# Designing an antibody Fv against a DUF771 protein

The target is a DUF771 domain-containing protein from Lactobacillaceae: MSVLLEILKSATPAERQEAAKMLKPYLTVEEKPQKPLRFLSTKEFKARLPRQKNEAWIRDVLLEREPILKQWVYGLHGGKGVKVRFDPAAVDWVLEHRHEIDWRG

The starting Fv, numbered sequentially along each chain: VH: QVQLQQPGAELVKPGASVKLSCKASGYTFENYKMNWVKQRPGQGLEWIGNIVPQIGMYHYNEKFKNKATLTVDTSSSTAYMQLSSLTSDDSAVYYCANSYGGLYYWGQGTLVTVSA VL: DIVMTQAAPSVPVTPGESVSISCRSSKSLLFTPNNHLLYWFLQRPGQSPQLLIYRASNRFSGVPDRFSGSGSGTAFTLRISRVEAEDVGVYYCLQRMQIPKTFGAGTKLELK

Co-folded model of the target and the binder:
């Protein structure tokens, strides 16, 4: 372990990229969660936005302007007492596309 | 080893309903979404919908929202899809596939034949 | 709906050749930097589909390294180097960026 770290510390950026390619077969990373899937409430989703918006705006305006987000939102039309749940992937999408979102209103 | 077990075939009459099962093993059932996919003979793949076992909530492809009903039984790690008001257009292979993002592992499919 | 287009319905190939299969989406599939929600599947004759490539460029577990995925935005390519007889079947792309999830119509790889 320490010998490998010393080699990487002295490596050029190009050498580090080659080392990463050589190590890739030994890094078995499959597309699956490392933690239990944890859905967010609307309050938790709101807290992660790059703009301050109330919960009603999120449900009634954001999701209509960016309908692609609906794939990560559950319970949206479930009536009174049904809690809305957000897949954390919705946060990632909003942050990546924040400059394309119309935040007015 | 992840496995999704589906019955091989179902023969049903027009107008009836059928409930297809997909029994999961080899992973924590509640941590993944379960998807259902239709394939008519010699044709491509259509996504029907998914269900999230942890919260019991789902999405449907609008095309199938009045045809398919998705449920789960977490105690038996089994997902179900009920198809209602069957017609010859519903004759197809129906796959279940688990996902967190992509459709990682697929069942072998259930061939549904709707015949008088 | 996001339309997924695989322009070639079939591709004839000689064993040992390399081949590319194209897939285009009607909207960008960019999720986060260098992460596109585009997936490739192979359906061999008489079998269920199996995942080959996830998030445009990552090989799924157990998939041979002769399979590789590339592309960005709306244009994606599956490359198969040194095609083998076991590679015959129908290749589908899938987007999961938007509901409904949609597949391309498929590209059949056939031996000449």
């Amino acid at each position: 372990m320490s010998v490998l770290l010393e080699i990487l510390k002295s490596a050029t950026p190009a050498e580090r990229q080659e080392a990463a390619k050589m190590l890739k077969p030994y890094l078995t990373v499959e597309e699956k969660p490392q933690k239990p899937l944890r859905f967010l409430s609307t309050k938790e989703f709101k807290a992660r936005l790059p703009r301050q918006k109330n919960e009603a705006w999120i449900r009634d305006v954001l999701l209509e302007r960016e309908p692609i987000l609906k794939q990560w939102v559950y319970g949206l039309h479930g009536g009174k007492g049904v809690k809305v749940r957000f897949d954390p992937a919705a946060v990632d999408w909003v942050l990546e596309h924040r400059h394309e979102i119309d935040w007015r209103g | 080893q992840v496995q999704l077990q589906q019955p091989g075939a179902e023969l049903v009459k027009p107008g009836a309903s059928v409930k297809l099962s997909c029994k999961a093993s080899g992973y924590t059932f509640e941590n993944y979404k379960m998807n259902w996919v239709k394939q008519r003979p010699g044709q491509g793949l259509e996504w029907i919908g998914n269900i999230v076992p942890q919260i019991g909530m789902y999405h449907y492809n609008e095309k199938f929202k009045n045809k398919a009903t998705l449920t789960v039984d977490t105690s038996s790690s089994t997902a179900y899809m009920q198809l209602s008001s069957l017609t010859s257009d519903d004759s197809a292979v129906y796959y279940c596939a688990n996902s967190y993002g992509g459709l990682y592992y697929w069942g072998q499919g259930t061939l549904v034949t709707v015949s008088a | 709906d996001i339309v997924m287009t695989q322009a070639a319905p079939s591709v004839p190939v000689t064993p040992g050749e390399s081949v590319s299969i194209s897939c285009r989406s009607s909207k960008s599939l960019l999720f986060t930097p260098n992460n596109h929600l585009l997936y490739w599947f192979l359906q061999r004759p008489g079998q269920s589909p199996q995942l080959l490539i996830y998030r445009a460029s990552n090989r799924f577990s157990g998939v041979p390294d002769r399979f590789s995925g590339s592309g960005s935005g709306t244009a994606f390519t599956l490359r198969i180097s040194r095609v083998e007889a076991e590679d015959v079947g129908v290749y589908y792309c899938l987007q999961r960026m938007q509901i409904p999830k949609t597949f391309g119509a498929g590209t059949k790889l056939e031996l000449k």

All structures and binding outcomes here are computed predictions, untested by experiment.

## The heavy-chain loops and their light-chain neighbours

Problem 1. Is predicted binding better, worse or tied with heavy-chain N31D and G101Y plus light-chain M97F?

Solution. Worse. Originally, heavy-chain N31 rests on target P36 and G101 grazes target E31, while light-chain M97 packs against target I68. The variant has no reliable pose. A tyrosine may crowd the glycine's place in CDR-H3, but no substitution is isolated. The starting design remains the running best.

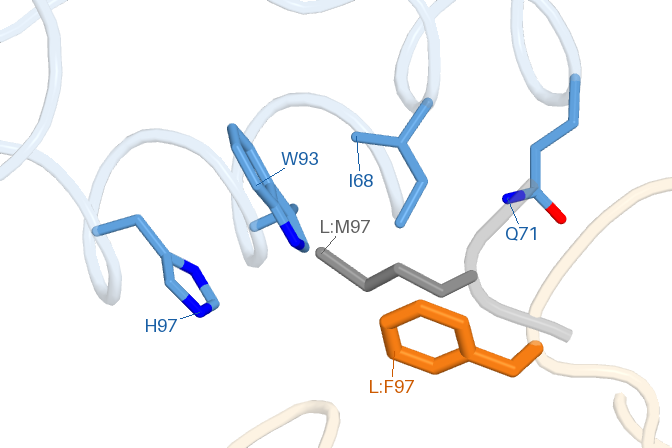
Light-chain M97F near target I68, Q71, W93 and H97, with the old side chain gray, the new one orange and target residues blue. Dashes in these pictures mark polar contacts in a single prediction; the discussion ignores those that don't recur across predictions.

Problem 2. After heavy-chain Q54W with light-chain Y39L and S61Y, does predicted binding go down?

Solution. Yes, sharply. Heavy-chain Q54 normally hydrogen-bonds to the backbone of target L37, light-chain Y39 hydrogen-bonds to target E31, and light-chain S61 only brushes target E30. The variant cannot be placed confidently. Leucine lacks tyrosine's hydroxyl and tryptophan is much bulkier than glutamine, so both bonds may suffer.

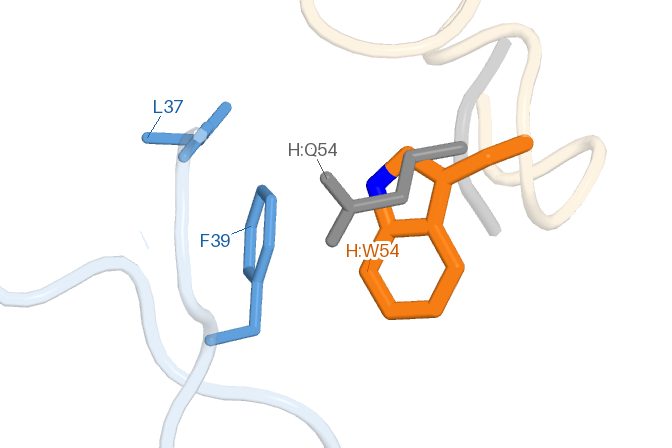
Heavy-chain Q54W near target L37 and F39, with the variant laid onto the earlier pose.

Problem 3. Would heavy-chain K33Y and V52A with light-chain K101Y change predicted binding from the running best?

Solution. Yes, it strengthens. In CDR-H1, heavy-chain Y33 trades lysine's salt bridge to target D87 for a hydrogen bond and extends its packing from target L37 to F39 and Y74. A ring plausibly suits this hydrophobic patch. Heavy-chain A52 keeps target F39 but loses Y74, and light-chain Y101 just reaches target Q71. Credit cannot be divided, and all three carry forward.

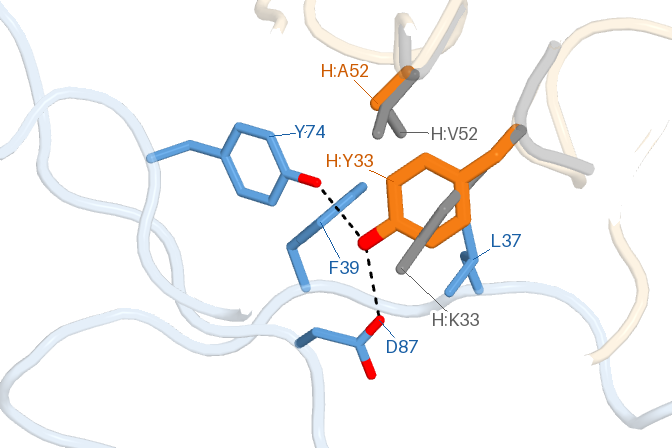
Heavy-chain K33Y and V52A near target L37, F39, Y74 and D87, with the old binder laid onto the new pose.

Problem 4. Is predicted binding diminished in the heavy-chain Y100R variant?

Solution. No, it is enhanced. In CDR-H3, the tyrosine packs against target Q34. The pose shifts, and arginine lies along target P33 and L37 while hydrogen-bonding to the backbone of K35. Its long, flexible chain with a donor at the tip seems to suit this loop. This becomes the running best.

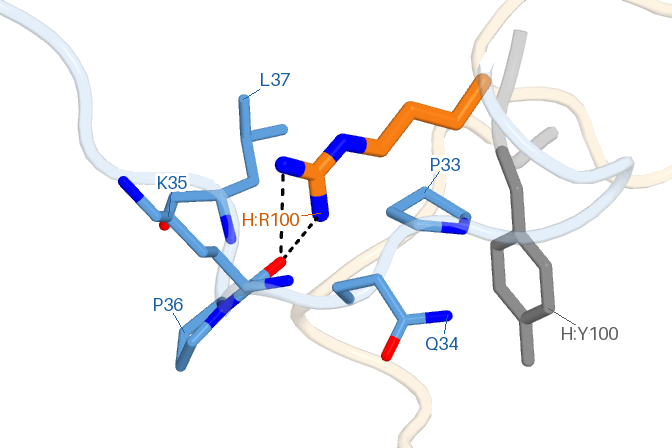
Heavy-chain Y100R beside the target loop from P33 to L37.

## The light-chain loops and the rim

Problem 5. Classify predicted binding with heavy-chain N31D and light-chain F31Y and M97F as better, worse or tied.

Solution. Better. In CDR-L1, light-chain Y31 keeps target W72 and W93, gives up A89 and D92, and gains a hydrogen bond from its own backbone to target H97. Heavy-chain D31 and light-chain F97 repeat their predecessors' contacts. All three carry forward. Since N31D and M97F are tolerated here, heavy-chain G101Y becomes the likelier culprit in Problem 1, although the background differs.

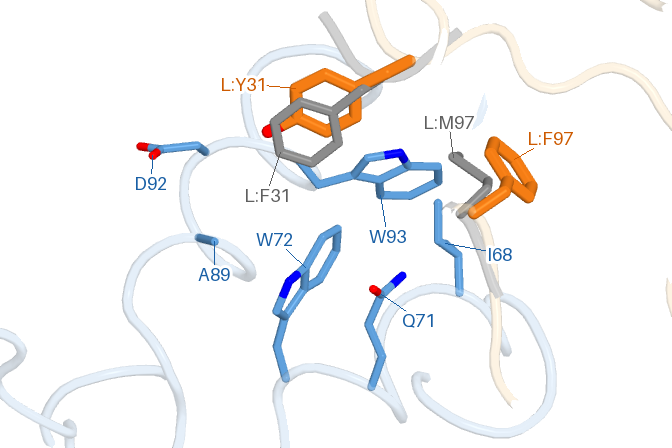
Light-chain F31Y and M97F near target I68, Q71, W72, A89, D92 and W93.

Problem 6. Does predicted binding fall after heavy-chain Y32P with light-chain Y31G and N58Y?

Solution. Yes, a long way. Glycine removes the light-chain ring that lies against target W72 and W93. Proline could distort CDR-H1 near target K32 and P33, and light-chain Y58 adds bulk where asparagine meets target V29. With no dependable pose, each explanation remains an inference.

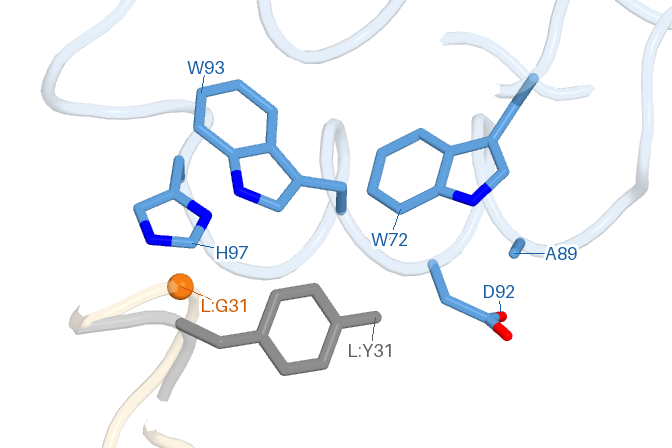
Light-chain Y31G near target W72, W93 and H97, with the variant laid onto the earlier pose.

Problem 7. Would heavy-chain E30T be expected to bind any differently from the running best?

Solution. No, essentially no differently. Glutamate and threonine both only skim target L37, so the charge at this edge of CDR-H1 appears unimportant. The running best keeps glutamate.

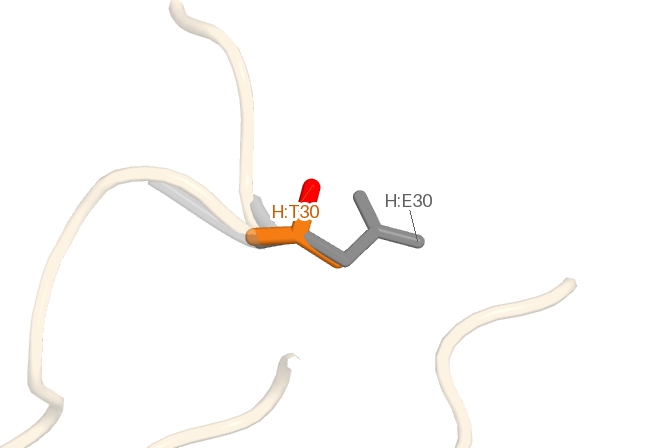
Heavy-chain E30T, with no target residue close enough to draw.

Problem 8. Is modelled binding diminished by heavy-chain Y58V with light-chain N58I and I99S?

Solution. Yes, diminished. Light-chain I99 packs against target Q71, and the smaller, polar serine loses that contact. Light-chain I58 still meets target V29, while heavy-chain position 58 stays marginal. Hydrogen bonds to the backbone of target K70 and V29 also disappear. The lost CDR-L3 packing is a plausible cause, though not an isolated one.

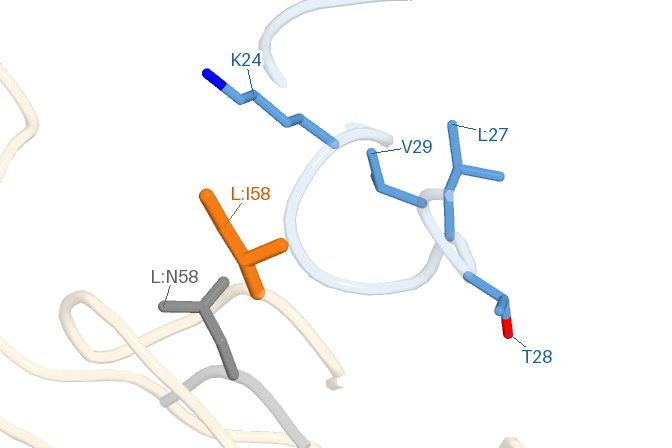
Light-chain N58I near target K24, L27, T28 and V29.

Problem 9. Is the prediction for light-chain R96E better, worse or a tie?

Solution. A tie. Both side chains hardly reach target Q71. Reversing the charge has little effect, probably because this CDR-L3 position has no close partner. Arginine stays.

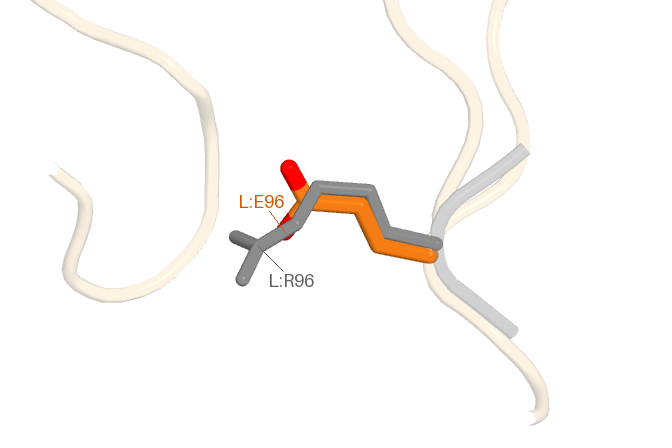
Light-chain R96E, with no target residue near enough to show.

Problem 10. After light-chain R96Q, does predicted binding go down?

Solution. No, it stays level. Glutamine also just brushes target Q71. Positive, negative and neutral side chains therefore fare alike here, and the running best stands.

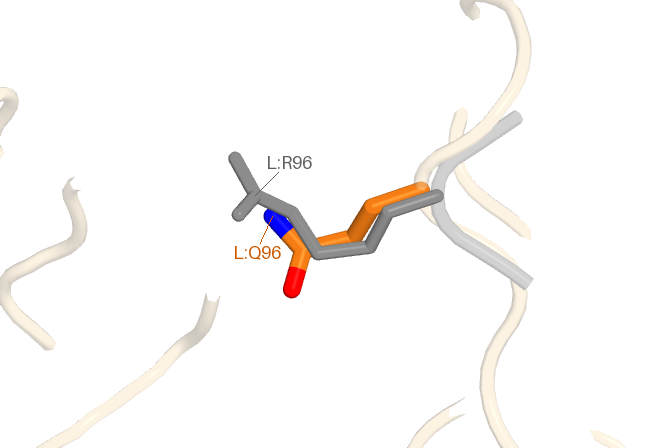
Light-chain R96Q, with no target residue within drawing range.

## The target's extended loop and the Y74 patch

Problem 11. Would light-chain P33N, Y54G and R55T alter predicted binding?

Solution. No, hardly at all. Light-chain Y54, a framework residue, loses its packing along target V29 to E31 and two hydrogen bonds to that backbone. Light-chain position 55 loses target V29, and position 33 stays peripheral. New contacts may compensate: light-chain R59 and F60 engage target E30, and heavy-chain Y104 meets target P33. The variant is not kept.

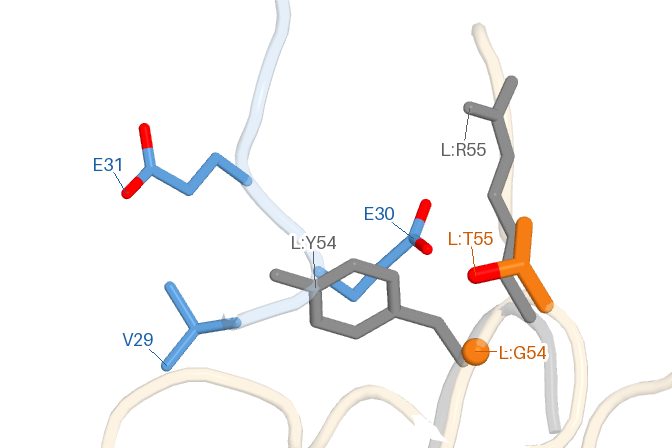
Light-chain Y54G and R55T near target V29, E30 and E31.

Problem 12. Is predicted binding diminished with heavy-chain R100Y and light-chain T32S and Q98E?

Solution. Yes, it is. Heavy-chain Y100 packs against target P33 and L37 but lacks arginine's hydrogen bond to the K35 backbone, and heavy-chain D31 loses its bond to target L37. Light-chain S32 still meets target E96, and light-chain E98 stays peripheral. Together with Problem 4, this points to the loss of arginine as the likely cause.

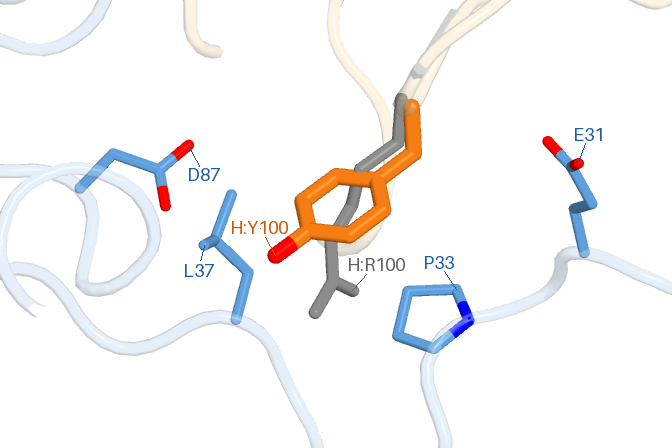
Heavy-chain R100Y near target E31, P33, L37 and D87, with the old binder laid onto the new pose.

Problem 13. Tag the predicted binding of heavy-chain H59W as better, worse or tied.

Solution. Worse. In CDR-H2, tryptophan keeps histidine's hydrogen bonds to the backbone of target K70 and V73 and adds packing on K70 and L76. However, it loses the hydrogen bond to target Y74 and the packing on Q71. The compact imidazole, with two nitrogens, seems to fit this polar site better, and it stays.

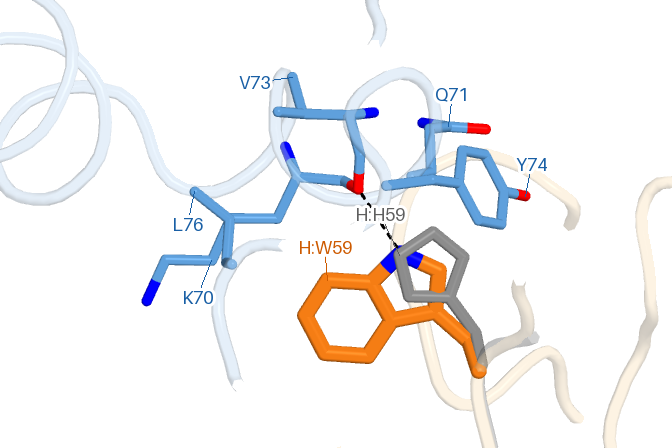
Heavy-chain H59W near target K70, Q71, V73, Y74 and L76.

Problem 14. Does predicted binding drop after heavy-chain A52V with light-chain T32S and F97M?

Solution. No, it holds steady. Heavy-chain V52 meets target F39 and Y74, as alanine does in the running best. Light-chain M97 matches phenylalanine's packing on target I68 and its main-chain bond to Q71, while light-chain S32 loosens from target E96. Both reversions seem tolerated, hinting that other substitutions drive the gains in Problems 3 and 5. None is adopted.

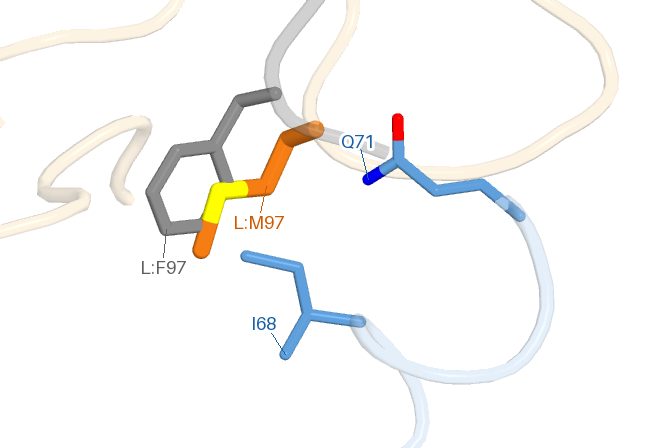
Light-chain F97M near target I68 and Q71.

Problem 15. Would heavy-chain D31N and M57G with light-chain I99L shift predicted binding from the running best?

Solution. No, not appreciably. Heavy-chain N31 keeps aspartate's contacts with target P36 and L37, so the charge seems optional. Heavy-chain G57 gives up packing on target Y74 and G75 without evident cost. Light-chain L99 retains target Q71, unlike the earlier serine. The running best is unchanged.

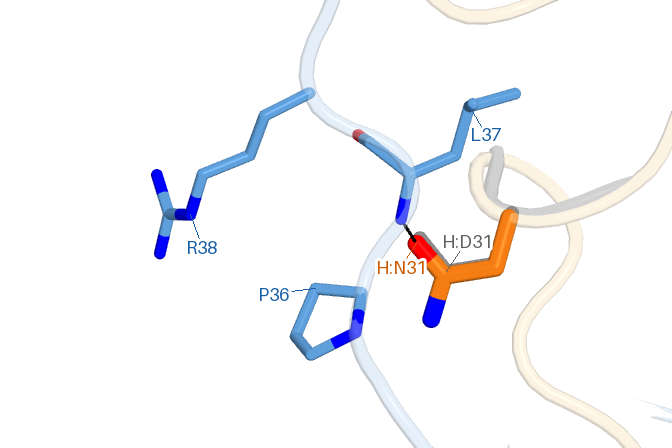
Heavy-chain D31N near target P36, L37 and R38.

Problem 16. Is predicted binding diminished by heavy-chain E30T and Y58A with light-chain T32S?

Solution. No, it is enhanced. The substituted positions keep their contacts: the heavy-chain pair graze target L37 and Y74 respectively, and light-chain S32 packs on target E96. Elsewhere, heavy-chain Q54 and G102 gain hydrogen bonds to target F39 and E31, while light-chain Y54 loses two. The contacts do not clearly explain the gain, and E30T alone is a tie. All three are kept.

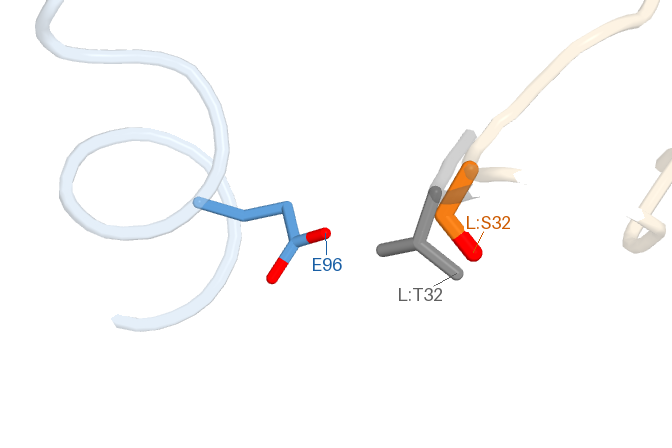
Light-chain T32S beside target E96.

## What the target asks of a binder

The variant from Problem 16 is the best overall, with a confidently modelled interface and far better predicted binding than the start: VH: QVQLQQPGAELVKPGASVKLSCKASGYTFTDYYMNWVKQRPGQGLEWIGNIAPQIGMAHYNEKFKNKATLTVDTSSSTAYMQLSSLTSDDSAVYYCANSRGGLYYWGQGTLVTVSA VL: DIVMTQAAPSVPVTPGESVSISCRSSKSLLYSPNNHLLYWFLQRPGQSPQLLIYRASNRFSGVPDRFSGSGSGTAFTLRISRVEAEDVGVYYCLQRFQIPYTFGAGTKLELK

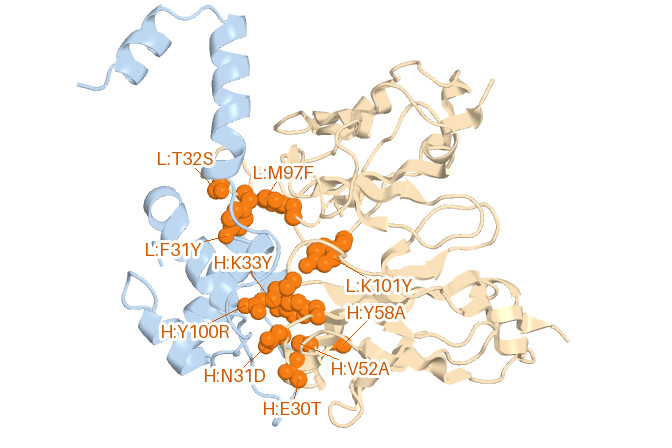
The final complex, with the target pale blue, the binder pale orange and side chains that differ from the start as orange spheres.

Along the target loop from P33 to L37, the predictions favor arginine over tyrosine at heavy-chain 100, and accept asparagine or aspartate at heavy-chain 31. Around target F39, Y74 and D87, they favor tyrosine at heavy-chain 33, alanine or valine at 52, hydrogen-bonding glutamine at 54 and histidine over tryptophan at 59. Only the preferences at heavy-chain 59 and 100 are isolated by single substitutions.

On the light chain, the favored designs place an aromatic ring at 31 against target W72 and W93, phenylalanine or methionine at 97 against target I68, and isoleucine or leucine at 99 against target Q71. Light-chain Y39 and heavy-chain G102 and Y104 hydrogen-bond to target E31. Heavy-chain 30 and light-chain 96 tolerate changes of charge.

With the caution that these come from combined substitutions, the predictions argue against bulky rings at heavy-chain 54 and 101, proline at heavy-chain 32, and stripping away the ring at light-chain 31, the hydroxyl at light-chain 39 or the hydrophobic side chain at light-chain 99.